Student: Which surface does this nanobody cover on its target, the dTTP/UTP pyrophosphatase from Bacteroidota?

Target: MKTILTNKKIILGSKSPRRQELLKGLDIDFEIRTKDVNEDFPAELPDNKVASFLAEKKATAFKEDLNQNELLITSDTTVLINNKVLNKPANKIEAISMLKMLSGNVHHVISGVCIMDHHKKVVFDDITEVHFKHLSDDEISHYIDKYQPFDKAGSYGVQEWIGYAAVYKLVGSFYTVMGLPVHKVYETLKNW

Starting nanobody: QVQLVETGGGLVQAGGSLRLSCAASGSISSIRATGWFRQAPGKEREFVATISRDGDDTYYADSVKGRFTISRDNGKNMVYLQMHSLKPEDTAIYYCAADYVSGVIPDDFYSYWGQGTQVTVSS

Structure prediction before any mutation:
Amino acid sequence: MKTILTNKKIILGSKSPRRQELLKGLDIDFEIRTKDVNEDFPAELPDNKVASFLAEKKATAFKEDLNQNELLITSDTTVLINNKVLNKPANKIEAISMLKMLSGNVHHVISGVCIMDHHKKVVFDDITEVHFKHLSDDEISHYIDKYQPFDKAGSYGVQEWIGYAAVYKLVGSFYTVMGLPVHKVYETLKNW
Amino acid sequence: QVQLVETGGGLVQAGGSLRLSCAASGSISSIRATGWFRQAPGKEREFVATISRDGDDTYYADSVKGRFTISRDNGKNMVYLQMHSLKPEDTAIYYCAADYVSGVIPDDFYSYWGQGTQVTVSS
């Protein structure tokens, strides 16, 4: 752990409370710094590259603001089902539609990461396969009304009631589904 | 689709030099990085160098820093690997790879690969 933190101030470029908790779970000190970055990406970009592309785009926006001793971590998360990217729902109707699509099905969550200082930029992702049991209309309404998942891609957070009630199998990292592949972040920092 | 073709491999004596070329064709407008990897017999494929298409960002494996230089000619859609001070341990098949993101990227993350060119360094 001492080698990871030697002479570097770690900056997390995310407002996400989930990513803050996940990075804190690595027992490292960091500072939060944010920039607004539009999330446009090329139409020809493969769906499985969206998270890593956007993670890099977010990091590039900080490039001029990084001090010599600073190391930036950015991330983006996508939810994929049936060759479709599920974004954040605009309203309750859309959130219901998304959860009905995920219900009783298998989907993929991809979290992309960019880690950057003045000398090096590393970009990677991690993919977790998520298996949902069937959810009744009442279960879907319960989750949306209580947890208000409008700030989450795919209209859910795995750490919330819906993860307890509906997720019966994961192939990959749980933390990737939450929004940060901390095992890969840890290894990248250790070998920086 | 993107096609990558490597050229410039061959046999060279230790201490010598070679220049590898990677020609890209197809739907390359969104490609943001081209890199070189190598694989010696019985070993895993390892990163050598990468260059961004739109900037001057280059990254090198520690084992080749100071000896290898990656460069590009966007007008010809070419990426080059200039190799100097070659050692027997540089003997490998060298692969060109391309992707939609730049920086040091895991090899299984690169979207497109060439077929490789053999470099053999004799002592």
């Amino acid at each position: 752990m001492k080698t990871i933190l030697t002479n570097k101030k770690i900056i997390l470029g995310s407002k996400s409370p989930r990513r803050q908790e996940l990075l804190k779970g690595l027992d490292i000190d960091f500072e939060i710094r944010t920039k607004d970055v539009n999330e446009d990406f090329p139409a020809e970009l493969p769906d499985n590259k969206v998270a890593s592309f956007l993670a890099e785009k977010k990091a590039t926006a900080f490039k001029e603001d990084l001090n010599q001793n600073e190391l930036l971590i950015t991330s983006d998360t996508t939810v994929l089902i049936n060759n479709k990217v599920l974004n954040k729902p605009a309203n309750k109707i859309e959130a219901i539609s998304m959860l009905k699509m995920l219900s009783g099905n298998v989907h993929h969550v991809i979290s992309g990461v960019c880690i950057m200082d003045h000398h090096k930029k590393v970009v990677f992702d991690d993919i977790t396969e998520v298996h949902f049991k069937h959810l009744s209309d009442d279960e879907i309404s319960h989750y949306i009304d209580k947890y208000q998942p409008f700030d989450k891609a795919g209209s859910y957070g795995v750490q919330e009631w819906i993860g307890y009630a509906a997720v019966y199998k994961l192939v990959g990292s749980f933390y990737t589904v939450m929004g940060l592949p901390v095992h890969k972040v840890y290894e990248t920092l250790k070998n920086w | 689709q993107v096609q990558l073709v490597e050229t410039g491999g061959g046999l060279v004596q230790a201490g010598g030099s070679l220049r590898l070329s990677c020609a890209a064709s197809g739907s390359i407008s969104s490609i943001r990085a081209t890199g070189w990897f190598r694989q010696a017999p019985g070993k895993e494929r390892e990163f050598v160098a990468t260059i961004s298409r739109d900037g001057d960002d280059t990254y090198y494996a520690d084992s080749v820093k100071g000896r290898f230089t990656i460069s590009r000619d966007n007008g010809k859609n070419m990426v080059y690997l200039q190799m100097h001070s070659l050692k027997p341990e540089d003997t490998a098949i060298y692969y060109c790879a391309a992707d939609y993101v730049s920086g040091v990227i895991p090899d299984d993350f690169y979207s497109y690969w060439g077929q490789g060119t053999q470099v053999t360094v004799s002592s």

Tutor: It covers a helix bearing Lys49, Phe53 and Glu56, the loop before it, and a strand from Lys120 to Asp125, mostly using CDR3. Numbering is sequential along each chain and follows no antibody scheme. All structures and outcomes here are computed, with no measurements behind them.

Student: The first round is p.Tyr100Asp, in CDR3. How does it fare?

Tutor: It scores far below the starting design. The binder's Tyr100 rests against target Leu45 and Pro46, and the mutant has no reliable placement. A short, charged side chain is probably a poor substitute for a ring on that nonpolar patch.

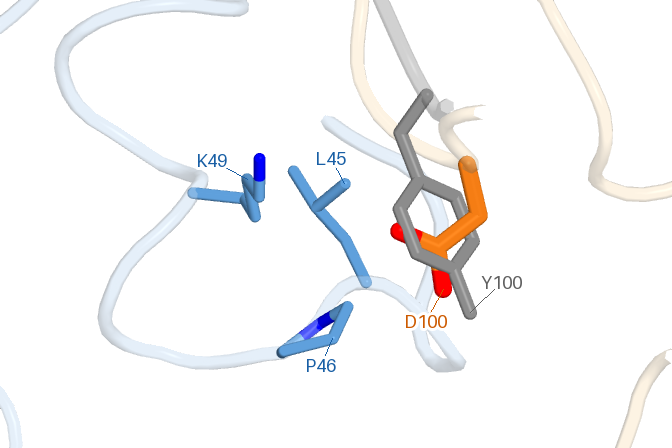
p.Tyr100Asp overlaid on the earlier pose near Leu45, Pro46 and Lys49, with the old side chain gray, the new one orange and target residues blue. These views use one predicted model apiece and draw its polar contacts as dashes; some don't hold up in repeat predictions, and the text doesn't count them.

Student: What about p.Asp108Tyr, further along CDR3?

Tutor: That scores below the start. Asp108 has no lasting contact with the target, yet tyrosine there leaves the binding mode uncertain. The contacts don't explain why.

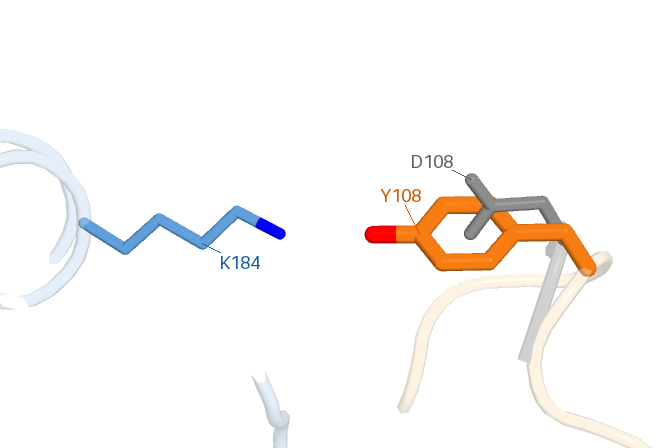
p.Asp108Tyr with target Lys184.

Student: And p.Ser102Thr, in the same loop?

Tutor: The variant comes in below the start. Ser102 hydrogen-bonds to target Glu56 and Lys121, and with threonine no dependable pose emerges. The hydroxyl survives, so perhaps branching next to the backbone disturbs the local geometry.

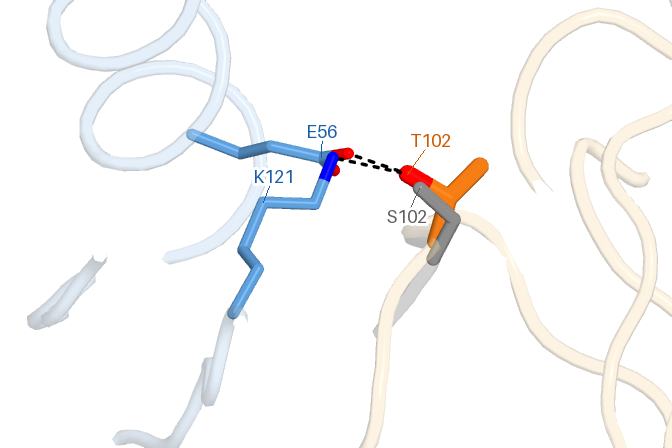
p.Ser102Thr beside target Glu56 and Lys121.

Student: Next is p.Tyr59Gly/p.Asp99Val/p.Val104Trp/p.Pro106Ile, spanning CDR2 and CDR3.

Tutor: Together they score far below the start, without a trustworthy pose. Originally, Tyr59 lies against target Lys120 and Lys121, Asp99 forms a salt bridge with Lys49, Val104 pairs its backbone with Lys121 and Val123, and Pro106 sits on Phe124. With so much altered, no single mutation can be blamed.

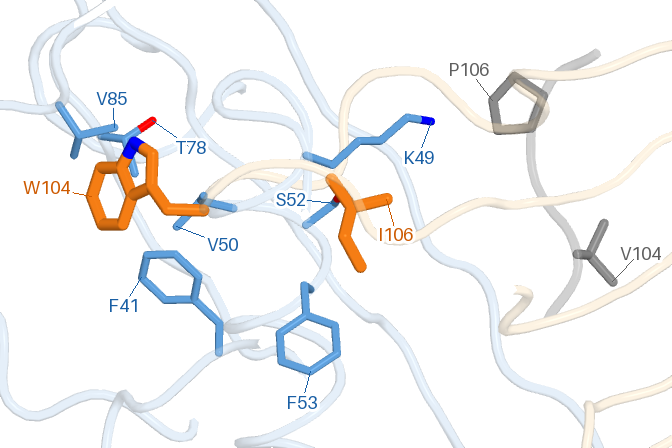
p.Val104Trp/p.Pro106Ile overlaid on the earlier pose, with target residues including Lys49, Ser52 and Phe53.

Student: What does p.Ser111Gly do, near the end of CDR3?

Tutor: It falls far below the start. Ser111 only grazes target Lys49, so lost contact hardly explains why the mutant can't be placed with confidence. Glycine's flexibility may loosen the base of the loop.

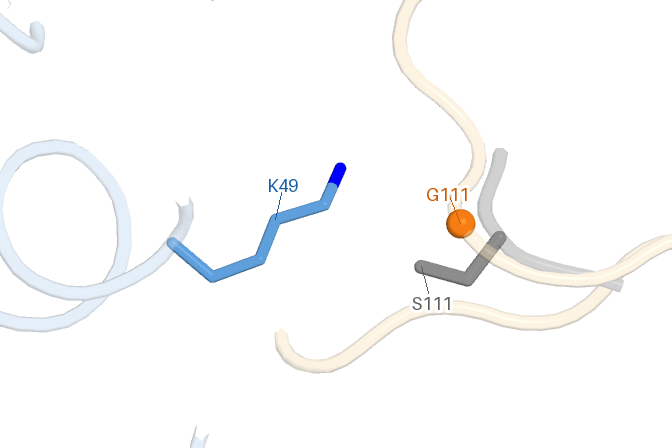
p.Ser111Gly near target Lys49.

Student: And p.Phe109Met, also in CDR3?

Tutor: This scores far above the start and becomes the current lead. Phe109 presses against target Lys49, Ser52 and Asp125, whereas methionine settles against Phe124 and Asp125. The backbone hydrogen bond to Lys49 remains, and the binder's Tyr100 now leans on that lysine too. A flexible nonpolar chain plausibly follows the strand's surface better than a rigid ring.

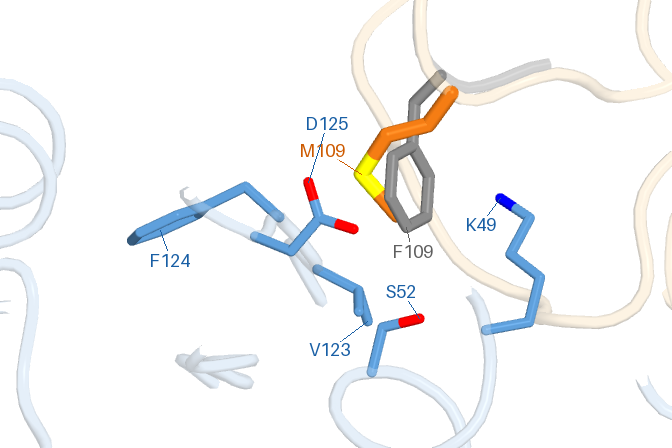
p.Phe109Met among target Lys49, Ser52, Phe124 and Asp125.

Student: With Met109 in place, how does p.Pro106Ile do by itself?

Tutor: It scores far below the current lead. Proline lies against target Phe124, while isoleucine merely brushes Val123 and Phe124. The binder's Ser102 also loses its hydrogen bonds to Glu56 and Lys121. Since the effect spreads along the loop, proline's constrained backbone probably helps shape CDR3.

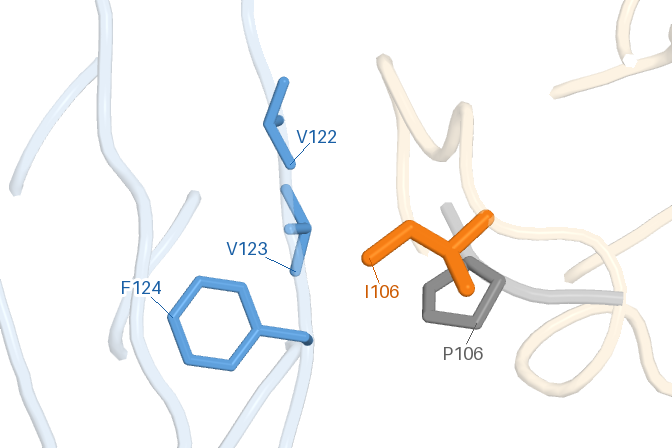
p.Pro106Ile beside target Val122, Val123 and Phe124.

Student: What happens with p.Tyr59Leu in CDR2?

Tutor: The result is below the current lead. Tyrosine spans target Lys120 and Lys121, but leucine keeps only Lys120, and the binder's Tyr100 comes away from Lys49. Lysines have long hydrocarbon stems, which a broad ring likely covers better.

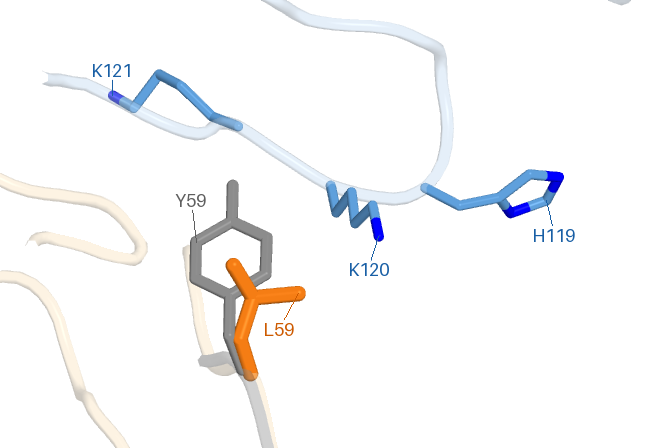
p.Tyr59Leu with target His119, Lys120 and Lys121.

Student: And p.Ser102Leu?

Tutor: Leucine scores below the current lead. It gives up serine's hydrogen bonds to target Glu56 and Lys121, instead lying against Lys121 and Val123 and bonding backbone to backbone with Val123. The binder's Asp57 also loses a salt bridge it has with Lys121 in the lead. In this setting, the new contacts apparently don't repay the polar losses.

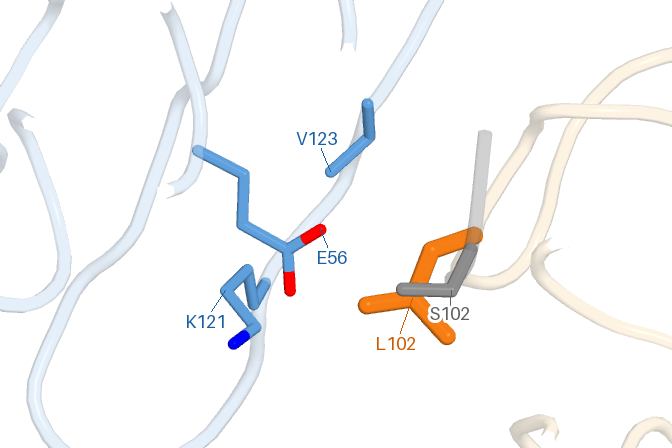
p.Ser102Leu near target Glu56, Lys121 and Val123, with the old binder overlaid on the new pose.

Student: How about p.Asp57Tyr/p.Tyr59Phe/p.Val104Ala/p.Ser111Gly?

Tutor: That combination lands far below the current lead, and its position on the target is unresolved. It removes the charge Asp57 pairs with target Lys63 and Lys121, takes the hydroxyl from Tyr59, and shrinks the strand-pairing Val104. It also includes Gly111, unfavorable alone in the starting design, so we can't judge the others individually.

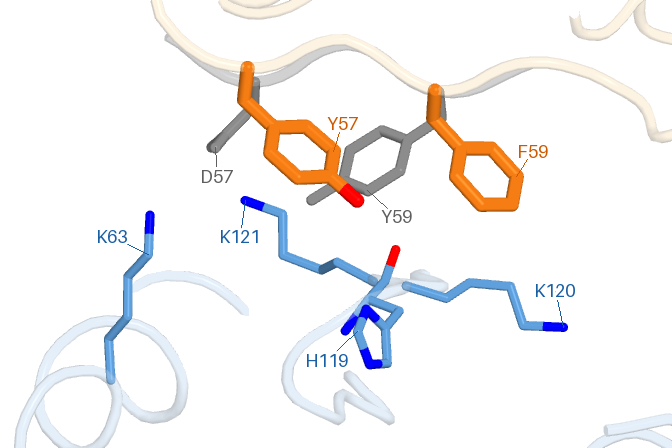
p.Asp57Tyr/p.Tyr59Phe overlaid on the earlier pose near target Lys63, His119, Lys120 and Lys121.

Student: What comes of p.Gly103Tyr, in the middle of CDR3?

Tutor: Its score is far below the current lead's. Gly103 makes only glancing contact with target Lys121, and the tyrosine variant finds no convincing pose. Right beside the strand-pairing Val104, the loop may need glycine's small size or its unusual backbone angles.

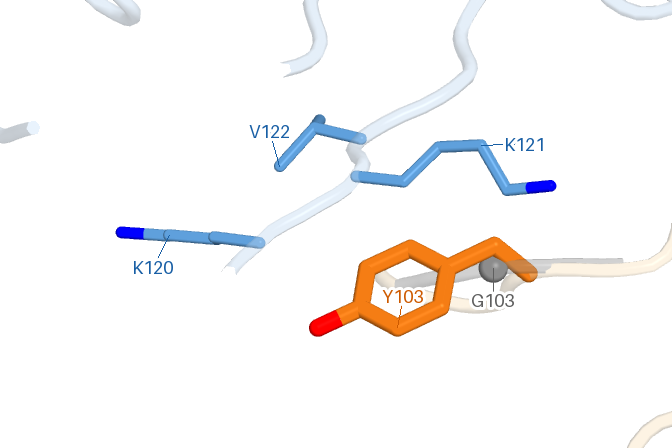
p.Gly103Tyr beside target Lys120, Lys121 and Val122.

Student: And p.Val101Ile, also in CDR3?

Tutor: It scores above the current lead and replaces it, keeping Met109. Valine nestles against target Ser52, Phe53 and Val123, and isoleucine retains these while reaching Lys49. The extra carbon probably fills the space between helix and strand more fully. The gain comes even though the binder's Tyr100 leaves Lys49 and Ser102 stops hydrogen-bonding to Glu56.

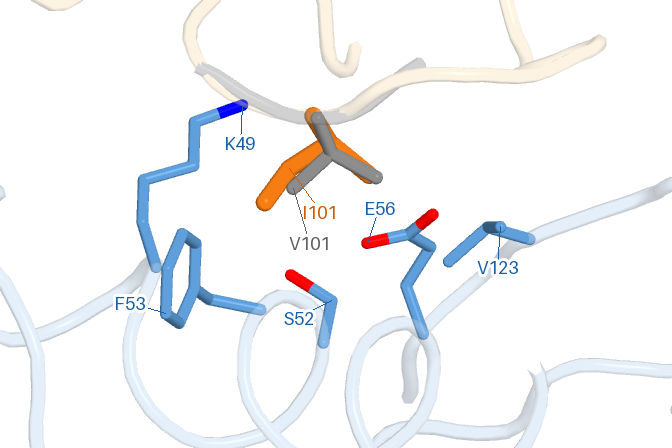
p.Val101Ile among target Lys49, Ser52, Phe53, Glu56 and Val123.

Student: How does p.Pro106Ile fare on this new background?

Tutor: Again it scores far below the current lead. Proline's contact with target Phe124 gives way to a faint touch on Val123 and Phe124, and the binder shifts. Its Val104 loses the backbone bond to Val123, and its Ile105 stops resting on that residue. This strengthens the inference that proline holds the loop against the strand.

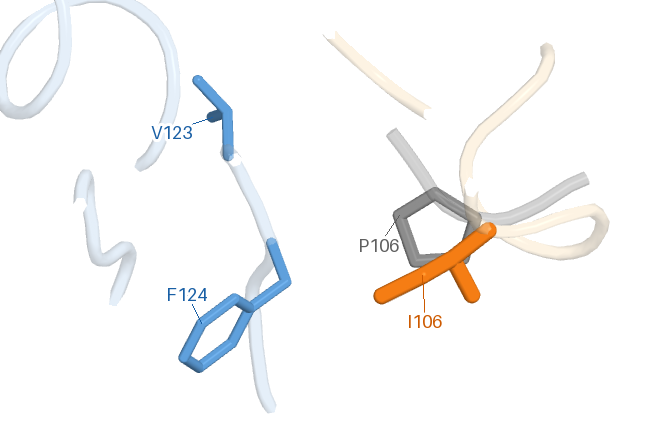
p.Pro106Ile near target Val123 and Phe124.

Student: Then there is p.Arg32Gln/p.Ser102Phe/p.Val104Ile/p.Tyr110Met, across CDR1 and CDR3.

Tutor: The set scores above the current lead, and all four mutations carry forward. Ser102 is by now scarcely engaged, whereas Phe102 lies along target Lys121 and hydrogen-bonds to it through its backbone. Ile104 preserves the backbone pairing with Lys121 and Val123 and adds side-chain contact with Lys120 and Val122. Gln32 gives up arginine's contact with Phe53, and position 110 has no persistent contact before or after.

Elsewhere, the binder's Tyr59 gains contact with His119 and Lys121, and Ile101 with Glu56, while Ile105 leaves Val123. Fuller coverage of the strand is a plausible reason for the gain, but no mutation is isolated.

Student: Why might phenylalanine be accepted at 102, given the leucine result?

Tutor: Leucine displaces a serine that still has its hydrogen bonds, while here there is little left to lose. The accompanying mutations could also be compensating.

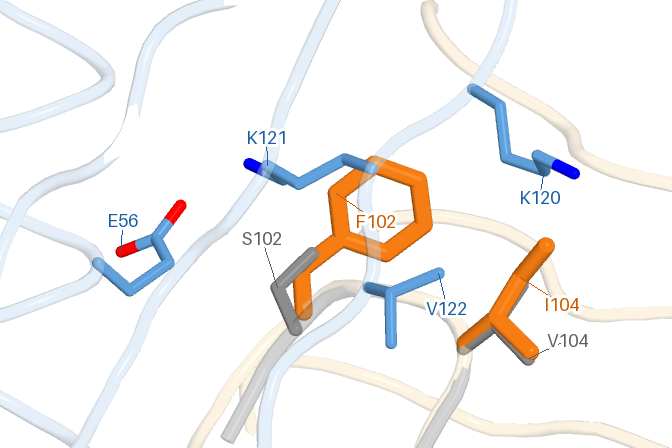
p.Val104Ile/p.Ser102Phe with target Glu56, Lys120, Lys121 and Val122.

Student: What about p.Ser29Phe/p.Tyr100Met/p.Ile101His/p.Phe102Glu?

Tutor: It drops far below the current lead, with no credible pose. Ser29 in CDR1 hardly meets target Glu44, but the other positions cover Leu45 and Pro46, the patch around Phe53, and Lys121. Polar histidine and charged glutamate may suit those packing roles poorly, though their effects can't be separated from the rest.

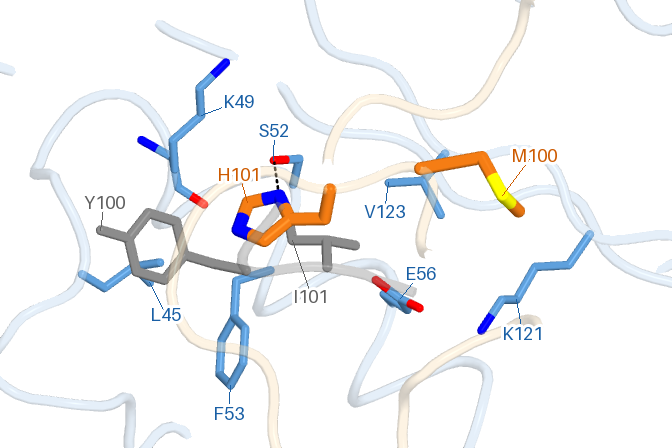
p.Ile101His/p.Tyr100Met with target residues including Leu45, Phe53 and Val123.

Student: And p.Ser30Leu/p.Asp99Gly/p.Tyr100Pro/p.Ile104Tyr?

Tutor: Far below the current lead is where this one scores, and its placement is uncertain. It removes Ser30's hydroxyl beside its hydrogen-bond partner, target Glu44, along with Asp99's charge opposite Lys49 and the ring over Leu45 and Pro46. It also puts a bulky residue at the strand-pairing position. Any of these could contribute.

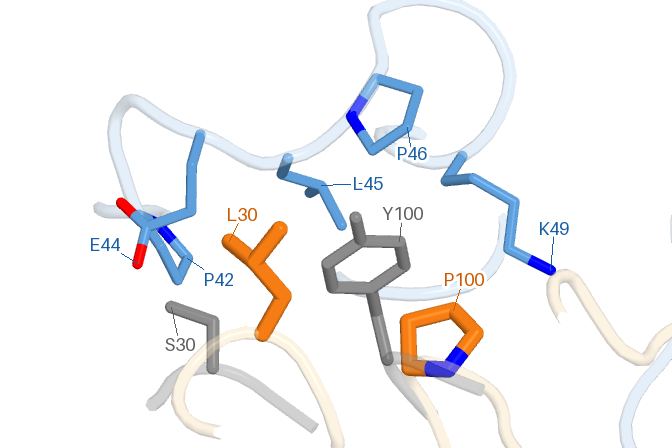
p.Tyr100Pro/p.Ser30Leu overlaid on the earlier pose near target Glu44, Leu45 and Pro46.

Student: How does p.Tyr59Val do?

Tutor: Valine scores far below the current lead. Tyr59 stretches across target His119, Lys120 and Lys121, while valine only skims Lys121, and the binder's Phe102 loses its backbone bond to that lysine. As with leucine, a smaller aliphatic side chain seems unable to cover this surface.

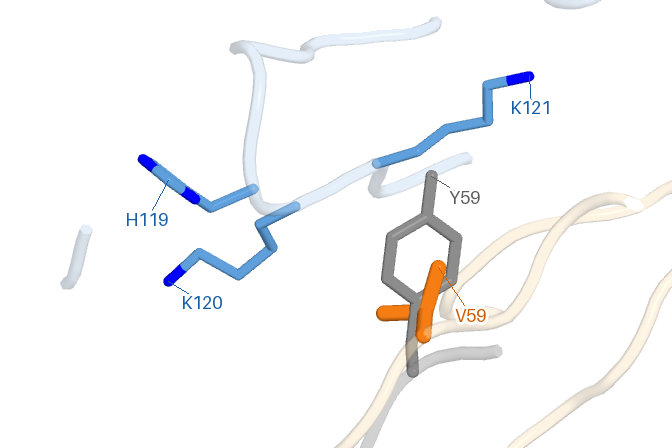
p.Tyr59Val beside target His119, Lys120 and Lys121.

Student: And p.Asp57Ser/p.Tyr100Phe/p.Ile101Leu/p.Met109Phe?

Tutor: These score far below the current lead, leaving no well-defined complex. Serine can't form Asp57's salt bridge with target Lys63, Phe100 lacks the hydroxyl of the tyrosine on Leu45 and Pro46, and Leu101 reshapes the side chain against Phe53. Phe109 undoes an earlier gain, which makes it a suspect, but the causes remain entangled.

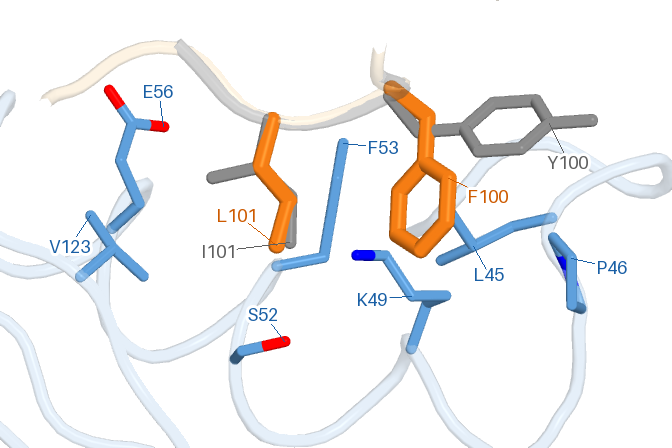
p.Ile101Leu/p.Tyr100Phe overlaid on the earlier pose, with target residues including Leu45, Pro46, Phe53 and Val123.

Student: Which design is best overall?

Tutor: The one with p.Arg32Gln/p.Val101Ile/p.Ser102Phe/p.Val104Ile/p.Phe109Met/p.Tyr110Met. It scores far above the start, and its interface is predicted with confidence.

Final nanobody: QVQLVETGGGLVQAGGSLRLSCAASGSISSIQATGWFRQAPGKEREFVATISRDGDDTYYADSVKGRFTISRDNGKNMVYLQMHSLKPEDTAIYYCAADYIFGIIPDDMMSYWGQGTQVTVSS

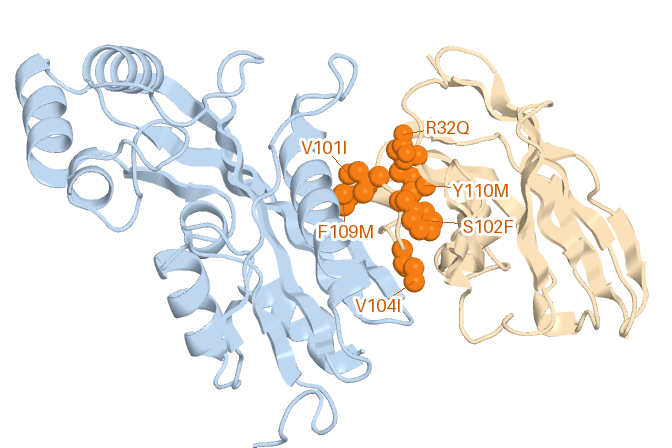
The whole final complex, with the target pale blue, the binder pale orange and side chains that differ from the start as orange spheres.

Student: So what does this target want from a binder?

Tutor: The predictions favor a CDR3 that pairs its backbone with the target strand at Lys121 and Val123 and fits nonpolar side chains around that pairing. The clearest preferences are flexible Met109 against Phe124 and Asp125, Ile101 between helix and strand, and Pro106 on Phe124. Broad rings suit binder position 59, over His119 to Lys121, and apparently 100, over Leu45 and Pro46. Phe102 and Ile104 fit along the strand, though they are supported only as part of a group.

Around this core, the modelled interface keeps the binder's acidic Asp57 and Asp99 opposite Lys63 and Lys49, and Ser30 hydrogen-bonded to Glu44, although none is tested alone. The predictions argue against aspartate at 100, smaller aliphatic residues at 59 and isoleucine at 106. They also disfavor tyrosine at 103 or 108 and glycine at 111, so a position with little target contact should not be assumed free to change.